Mutating a minibinder against a DUF433 protein

The target was a DUF433 domain-containing protein from Allokutzneria, or possibly a single domain of it. The site lay near its C-terminus, where helices and loops offered both hydrophobic and charged side chains. The binder was a 63-residue minibinder that met this surface with two helices.

Target sequence: MLTIDDAAFHLDIPLRAVRSWMRRELVEGVHAERLPLHALVQANFLRSLLKAGLSGTALADVAKDFGQLWPARHELVKAVSRKAKNVDFTQVLDEHVAFVSVDADGLPRAIRLRSYWEQGVAVVVDPRVADGQPVYEQSDVPVRDVVLAFLTGARPIDIAWEHSVQLEDVHGALRVHLELTHL

Starting binder: MSKLEYAKARFEVLKKFYETVKDEHDDSESYKELLEKIEKLMKKIKKLIKKFEKEDKKKKKKK

Folding the sequences together gives this model.
């Protein structure tokens, strides 16, 4: 599972916002080093509210009605619309749902990482796969294995061959790694 | 380790990465974007190295 710092980076959320939400119990895991999947989903929803123009107490008031993903979308829109009338919550929910997959019971199963998707690379976190490490969505290959191979001197083309990952996806993941580590 | 020594070490790591990627001799967009990312980071660190060298010279002149 992701650390708090890595979660903020990969979900494109200011680190101070994630820490503030955790202190205010809007995101679970206030004392955890690593965020569980449902905490990542909570943070992704709060990000969608931020992008829609909510902040401060208005955001917190909306967030208090949601501990987890909603099985009935129209009920969620109704509840949120009562607290923030000037926001298009259909758009908020559409953006949130685009990055969260759910199981048959409507519970979160996996989350897509925006940092990789911005580079055209499909990478997800699923707690049942590779201990919740970021993996390529199509193959379940851990991105860490690709990055470590590069850090030890392997060429990206050789990494792509060895791990059966598209070369373009190796390059994209390396760009994300360089940004994350601030090398 | 000093700020200057740390910055020089980071630059050498990036230089090795640059050479590893450049050795592919590829022409794809993804390749060019990766090289550009490494080049930008190397330029940032080179500016920091020049800054820290200038600061170290000022400290020696005061002594």
């Amino acid at each position: 599972m992701l650390t708090i710092d890595d979660a903020a980076f990969h979900l494109d959320i200011p680190l101070r916002a994630v820490r503030s939400w955790m202190r205010r119990e809007l995101v679970e895991g206030v004392h955890a080093e690593r965020l569980p999947l449902h905490a990542l989903v909570q943070a992704n929803f709060l990000r969608s509210l931020l992008k829609a123009g909510l902040s401060g107490t208005a955001l917190a008031d909306v967030a208090k009605d949601f501990g987890q993903l909603w099985p009935a979308r129209h009920e969620l829109v109704k509840a949120v619309s009562r607290k923030a009338k000037n926001v298009d919550f259909t758009q908020v929910l559409d953006e949130h749902v685009a990055f969260v997959s759910v199981d048959a019971d409507g519970l979160p199963r996996a989350i897509r990482l925006r940092s990789y998707w911005e580079q055209g690379v499909a990478v997800v976190v699923d707690p049942r796969v590779a201990d919740g490490q970021p993996v390529y969505e199509q193959s379940d290959v851990p991105v860490r294995d690709v990055v470590l191979a590069f850090l030890t001197g392997a060429r990206p083309i050789d990494i792509a061959w060895e791990h059966s990952v598209q070369l373009e996806d190796v390059h994209g993941a390396l760009r994300v790694h360089l940004e994350l580590t601030h090398l | 380790m000093s700020k200057l020594e740390y910055a020089k070490a980071r630059f050498e790591v990036l230089k090795k990465f640059y050479e590893t990627v450049k050795d592919e001799h590829d022409d794809s967009e993804s390749y060019k974007e990766l090289l550009e990312k490494i080049e930008k980071l190397m330029k940032k660190i080179k500016k920091l190295i020049k800054k820290f060298e200038k600061e170290d010279k000022k400290k020696k002149k005061k002594k």

All structures and binding effects described here were computed, and none was measured. Each mutant was made from, and compared with, the best design up to that point, called the working design.

1. The mutant with binder arginine 10 changed to valine and isoleucine 38 to tryptophan was predicted to bind far more weakly than the starting design. Arg10, in the first helix, had only grazed target His182, while Ile38, in the second, had rested against target Leu178. The mutant had no reliable pose. Tryptophan may have been too bulky, but neither mutation was tested alone.

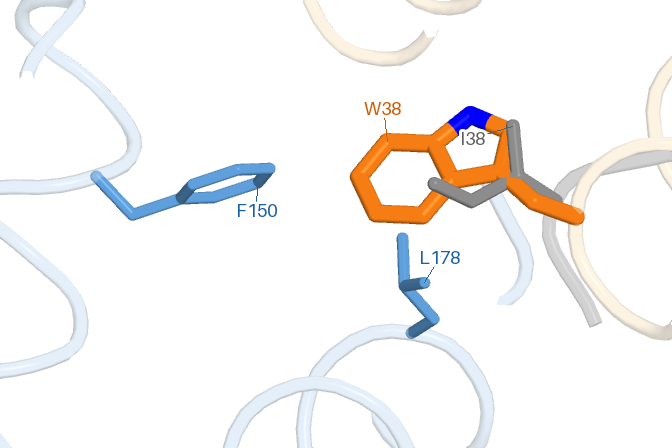
Isoleucine 38 to tryptophan, overlaid on the earlier pose near target Phe150 and Leu178, with the old side chain gray, the new one orange and target residues blue. Each close-up shows one of several predicted models, with close polar atoms joined by dashes; the discussion ignores those that don't recur across predictions.

2. Changing tyrosine 31 to alanine, in the binder's second helix, improved predicted affinity. Tyr31 had leaned on target His171 and hydrogen-bonded to it through the backbone. Alanine kept just the bond, suggesting that the ring was dispensable or even in the way. This mutant became the working design.

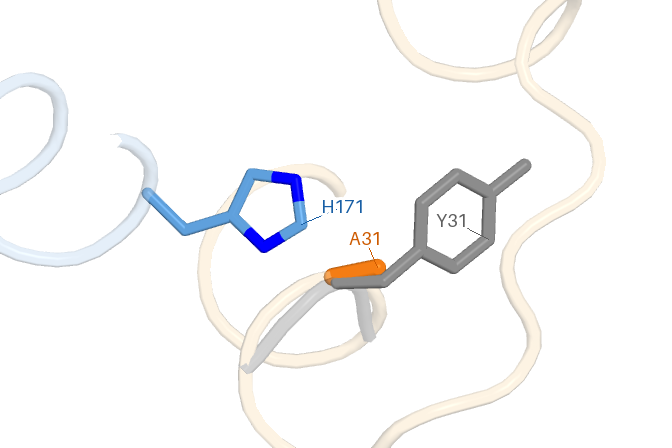
Tyrosine 31 to alanine, beside target His171.

3. The mutant taking second-helix leucine 41 to lysine was expected to bind about as well as the working design. Like leucine, lysine lay against target Leu178, and it added a hydrogen bond to that residue's backbone. Its long aliphatic stem probably stood in for leucine. Leu41 was retained.

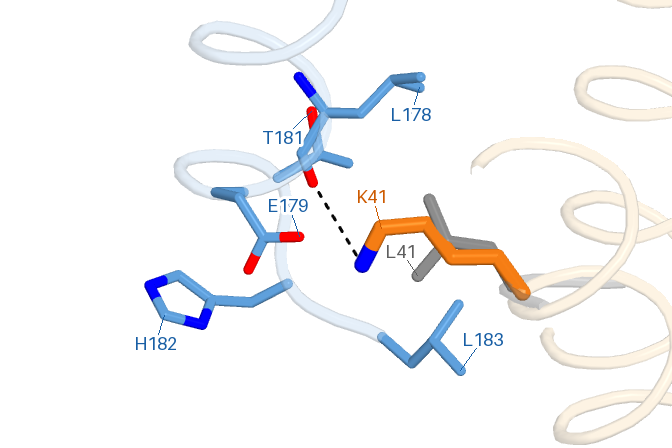
Leucine 41 to lysine, near target Leu178, Glu179 and His182.

4. Carrying aspartate 23 to glutamate and glutamate 24 to isoleucine, the binder was predicted to bind far worse. In the first helix, Asp23 had only brushed target Arg155, but Glu24 had contacted target Pro156 and Ile157 and hydrogen-bonded to His171 and the Ile157 backbone. No dependable pose emerged. Isoleucine's side chain cannot form those bonds, a plausible cause, although the two mutations were not separated.

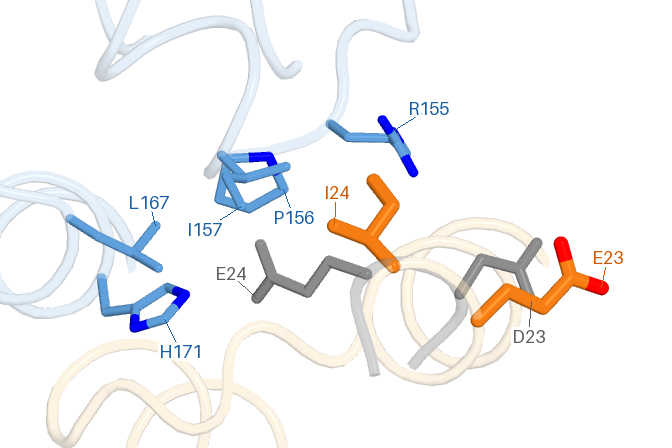
Glutamate 24 to isoleucine and aspartate 23 to glutamate, overlaid on the earlier pose near target Arg155, Ile157 and His171.

5. With serine 30 changed to glutamine and leucine 41 to valine, modelled binding was much weaker. Ser30, in the binder's second helix, had sat against target Glu168 and His171, hydrogen-bonding to His171 and, through its backbone, to Arg175. The mutant could not be placed with confidence. Glutamine may have crowded this spot, or valine may have fallen short of target Leu178.

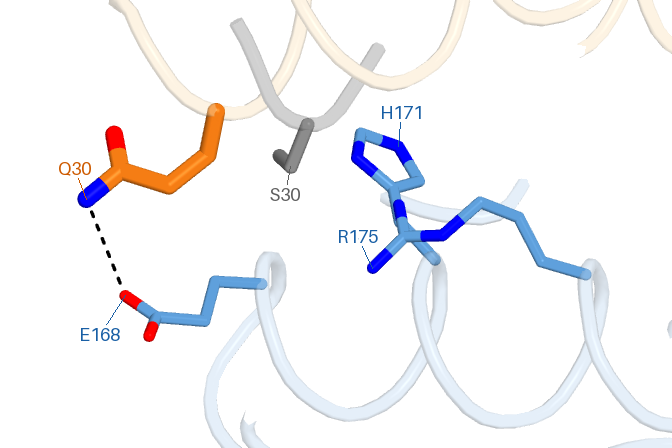
Serine 30 to glutamine, near target Glu168, His171 and Arg175.

6. Mutating glutamate 24 to arginine sharply weakened predicted affinity. No trustworthy pose remained, and this time a single mutation was responsible. Arginine cannot accept a hydrogen bond from the target's Ile157 backbone as a carboxylate can, and it probably brought a repelling charge close to target Arg155.

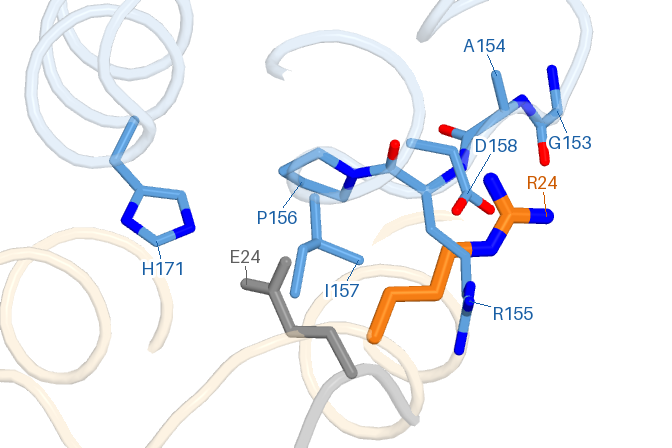
Glutamate 24 to arginine, overlaid on the earlier pose near target Arg155, Pro156, Ile157 and His171.

7. The mutant combining glutamate 33 to leucine with phenylalanine 52 to tryptophan, both in the second helix, bound better in the prediction. Leu33 gave up the salt bridge that Glu33 had made with target Arg175 but stayed against that residue, perhaps along its aliphatic stem. Position 52 had no lasting target contact before or after. Neither mutation could be credited alone, and both entered the working design.

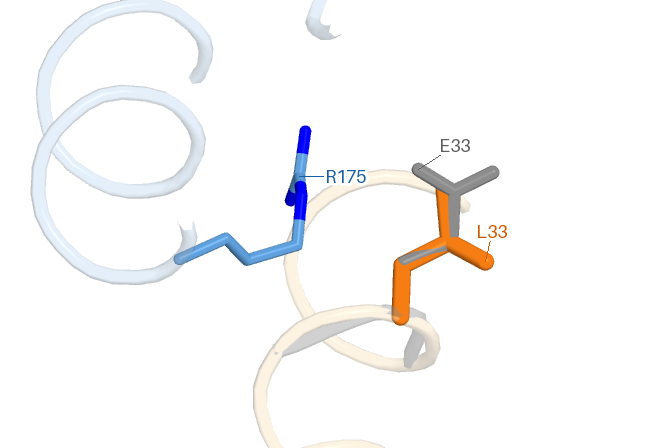
Glutamate 33 to leucine, beside target Arg175.

8. Carrying arginine 10 to tyrosine, the binder was computed to bind worse. In this working design, Arg10 had hydrogen-bonded to the backbone of target His182 and lain against Leu183. Tyrosine kept only the Leu183 contact, which binder Tyr6 and Ile45 now joined. The extra packing apparently did not repay the lost bond, and Arg10 stayed.

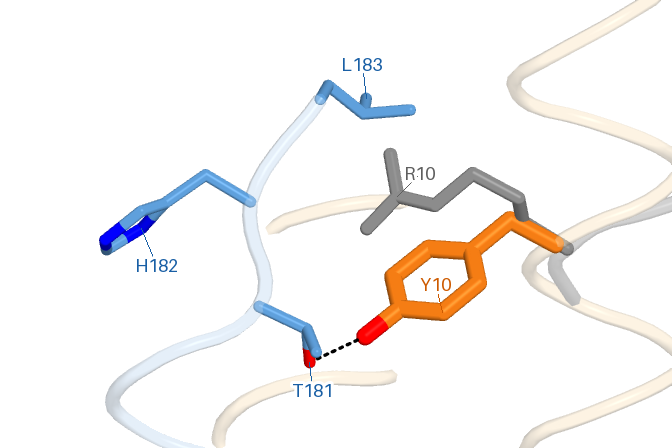
Arginine 10 to tyrosine, near target Thr181, His182 and Leu183.

9. Changing phenylalanine 17 to leucine and isoleucine 38 to aspartate gave a mutant expected to bind far more weakly. Phe17, in the binder's first helix, had nestled against target Phe150 and Leu151, while Ile38 had lightly touched target Leu178. No convincing pose was found. Either shrinking the aromatic residue or putting a charge by this hydrophobic patch could have been responsible.

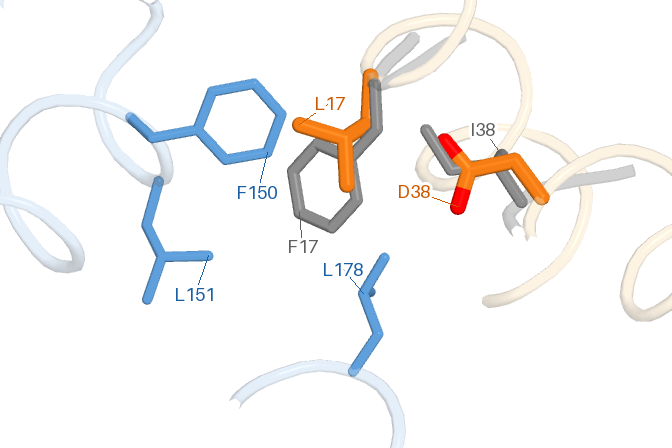
Phenylalanine 17 to leucine and isoleucine 38 to aspartate, overlaid on the earlier pose near target Phe150, Leu151 and Leu178.

10. Glutamate 24 to aspartate, together with lysine 37 to tyrosine, left predicted affinity about where it was. Asp24 kept the bond to the target's Ile157 backbone, lost the one to His171 and gained a salt bridge with Arg155. In the second helix, Tyr37 traded lysine's contact with target Leu178 and salt bridge with Glu179 for contact with Arg175 and a hydrogen bond to Gln119. Gains and losses may have cancelled, and the pair was not kept.

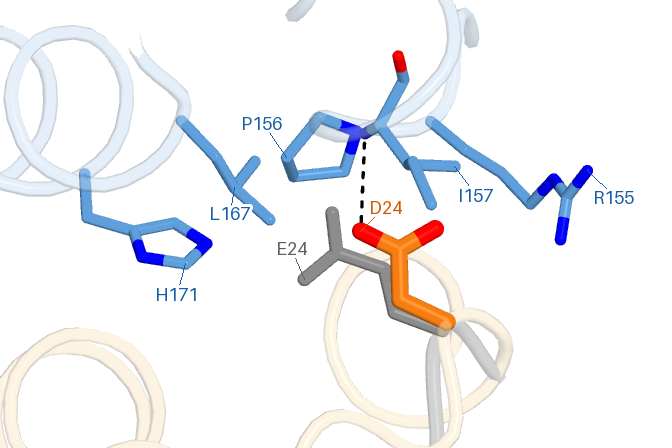
Glutamate 24 to aspartate, near target Arg155, Ile157 and His171.

11. The mutant with glutamate 24 changed to valine and serine 30 to leucine was modelled as binding far worse. Both original side chains had hydrogen-bonded to target His171, and neither hydrophobic replacement could do so. The pose became unreliable, which suggested that this part of the site needed polar partners, though the blame could not be divided.

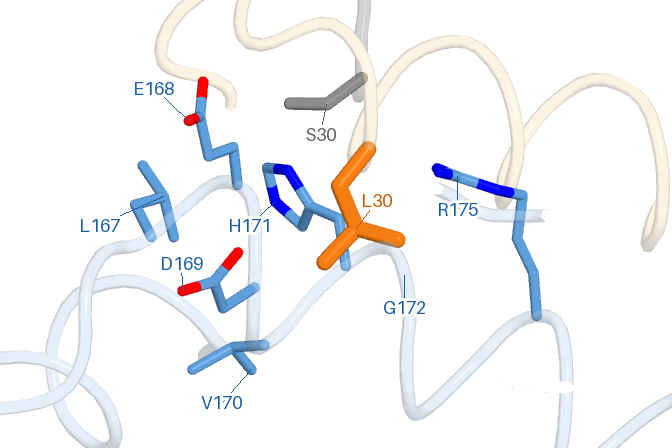
Serine 30 to leucine, overlaid on the earlier pose near target Glu168, His171 and Arg175.

12. Carrying glutamate 24 to aspartate alone, the binder was predicted to bind better. The shorter acid again exchanged the bond to target His171 for a salt bridge with Arg155 while holding the Ile157 backbone. Binder Asp23 also gained a backbone hydrogen bond to Arg155. Asp24 joined the working design, and its benefit implied that Tyr37 had offset it in mutant 10.

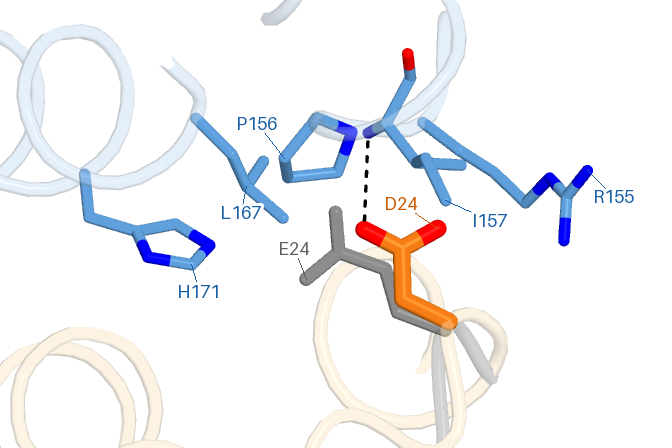
Glutamate 24 to aspartate, beside target Arg155, Pro156 and Ile157.

13. With arginine 10 changed to tyrosine and second-helix isoleucine 45 to threonine, predicted binding was tighter. Arg10 had by now been only skimming target Leu183, whereas Tyr10 settled against it, along with binder Tyr6. Thr45 just reached Leu183, where Ile45 had made no lasting contact. Unlike in mutant 8, there was no His182 bond to lose, which may explain the reversal, but threonine could also have contributed. Both mutations were carried forward.

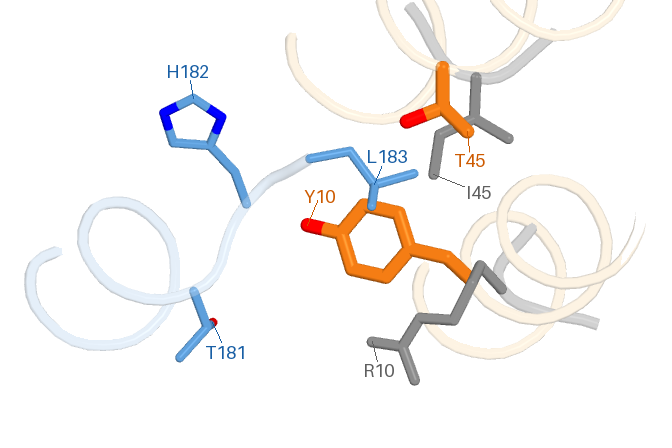
Arginine 10 to tyrosine and isoleucine 45 to threonine, near target His182 and Leu183.

14. Mutating first-helix valine 21 to phenylalanine greatly reduced computed affinity. Valine had fitted against target Phe150, but the ring lay against Pro156 and His171 instead. Binder Thr20 and Asp23 lost their contacts with target Arg155, and Asp24 lost its bond to the Ile157 backbone. The larger side chain probably pried this region apart, so Val21 stayed.

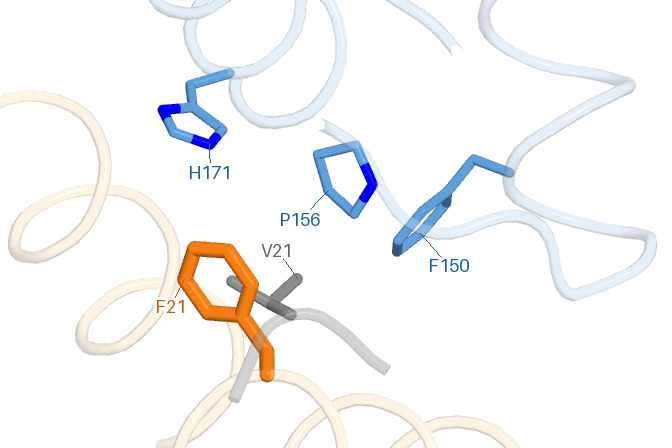
Valine 21 to phenylalanine, among target Phe150, Pro156 and His171.

15. The mutant with alanine 31 changed to glutamine and leucine 41 to isoleucine was expected to bind about as well as the working design. Gln31 kept the backbone bond to target His171 and added packing there, while Ile41 matched leucine's contacts with target Leu178 and His182. Binder Tyr10, Asp26 and Leu48 also gained contacts, with target His182, Leu167 and Leu183 respectively. The contacts did not explain the lack of benefit, and neither mutation was kept.

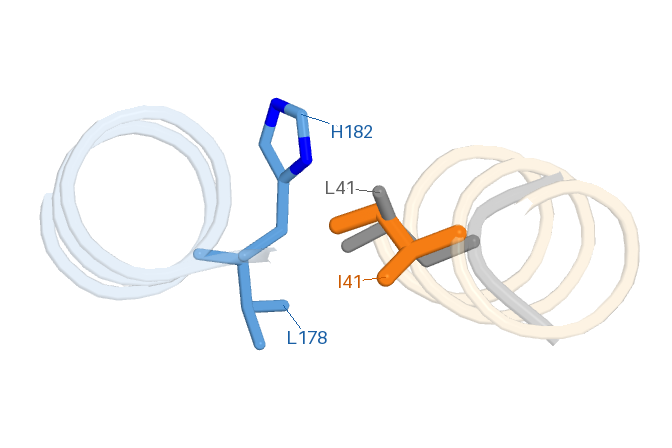
Leucine 41 to isoleucine, beside target Leu178 and His182.

The best design overall was mutant 13, which differed from the start at Tyr10, Asp24, Ala31, Leu33, Thr45 and Trp52. It had a confidently modelled interface and was predicted to bind far better than the starting binder.

Final binder: MSKLEYAKAYFEVLKKFYETVKDDHDDSESAKLLLEKIEKLMKKTKKLIKKWEKEDKKKKKKK

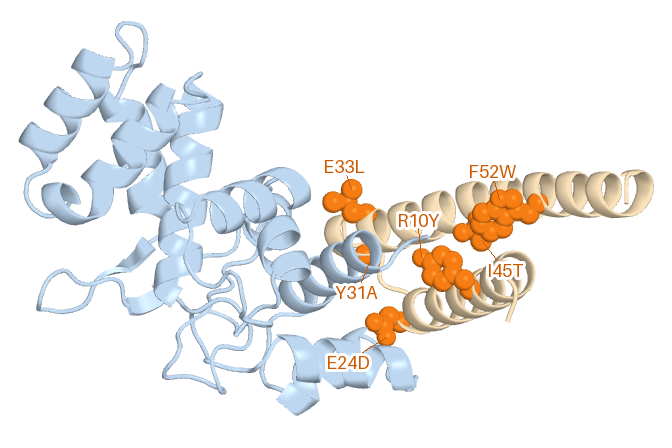
The whole final complex, with the target pale blue, the binder pale orange and the side chains that differ from the start as orange spheres.

The predictions favored an acid at binder position 24, preferably aspartate, to engage target Arg155 and the Ile157 backbone. They also favored hydrophobic cover for target Phe150, Leu151, Leu174 and Leu178, supplied by binder Phe17, Val21, Leu34, Ile38 and Leu41, with position 21 kept small. Beside target His171, small Ser30 and Ala31 served well, and Lys37 provided a positive partner for target Glu179. Leu33 against target Arg175 and Tyr10 against Leu183 helped only as parts of pairs, while position 41 tolerated lysine or isoleucine.

The clearest things to avoid, by prediction, were arginine at position 24 and phenylalanine at 21. Paired mutations also cautioned against hydrophobic residues at 24, larger ones at 30, leucine at 17, and tryptophan or aspartate at 38.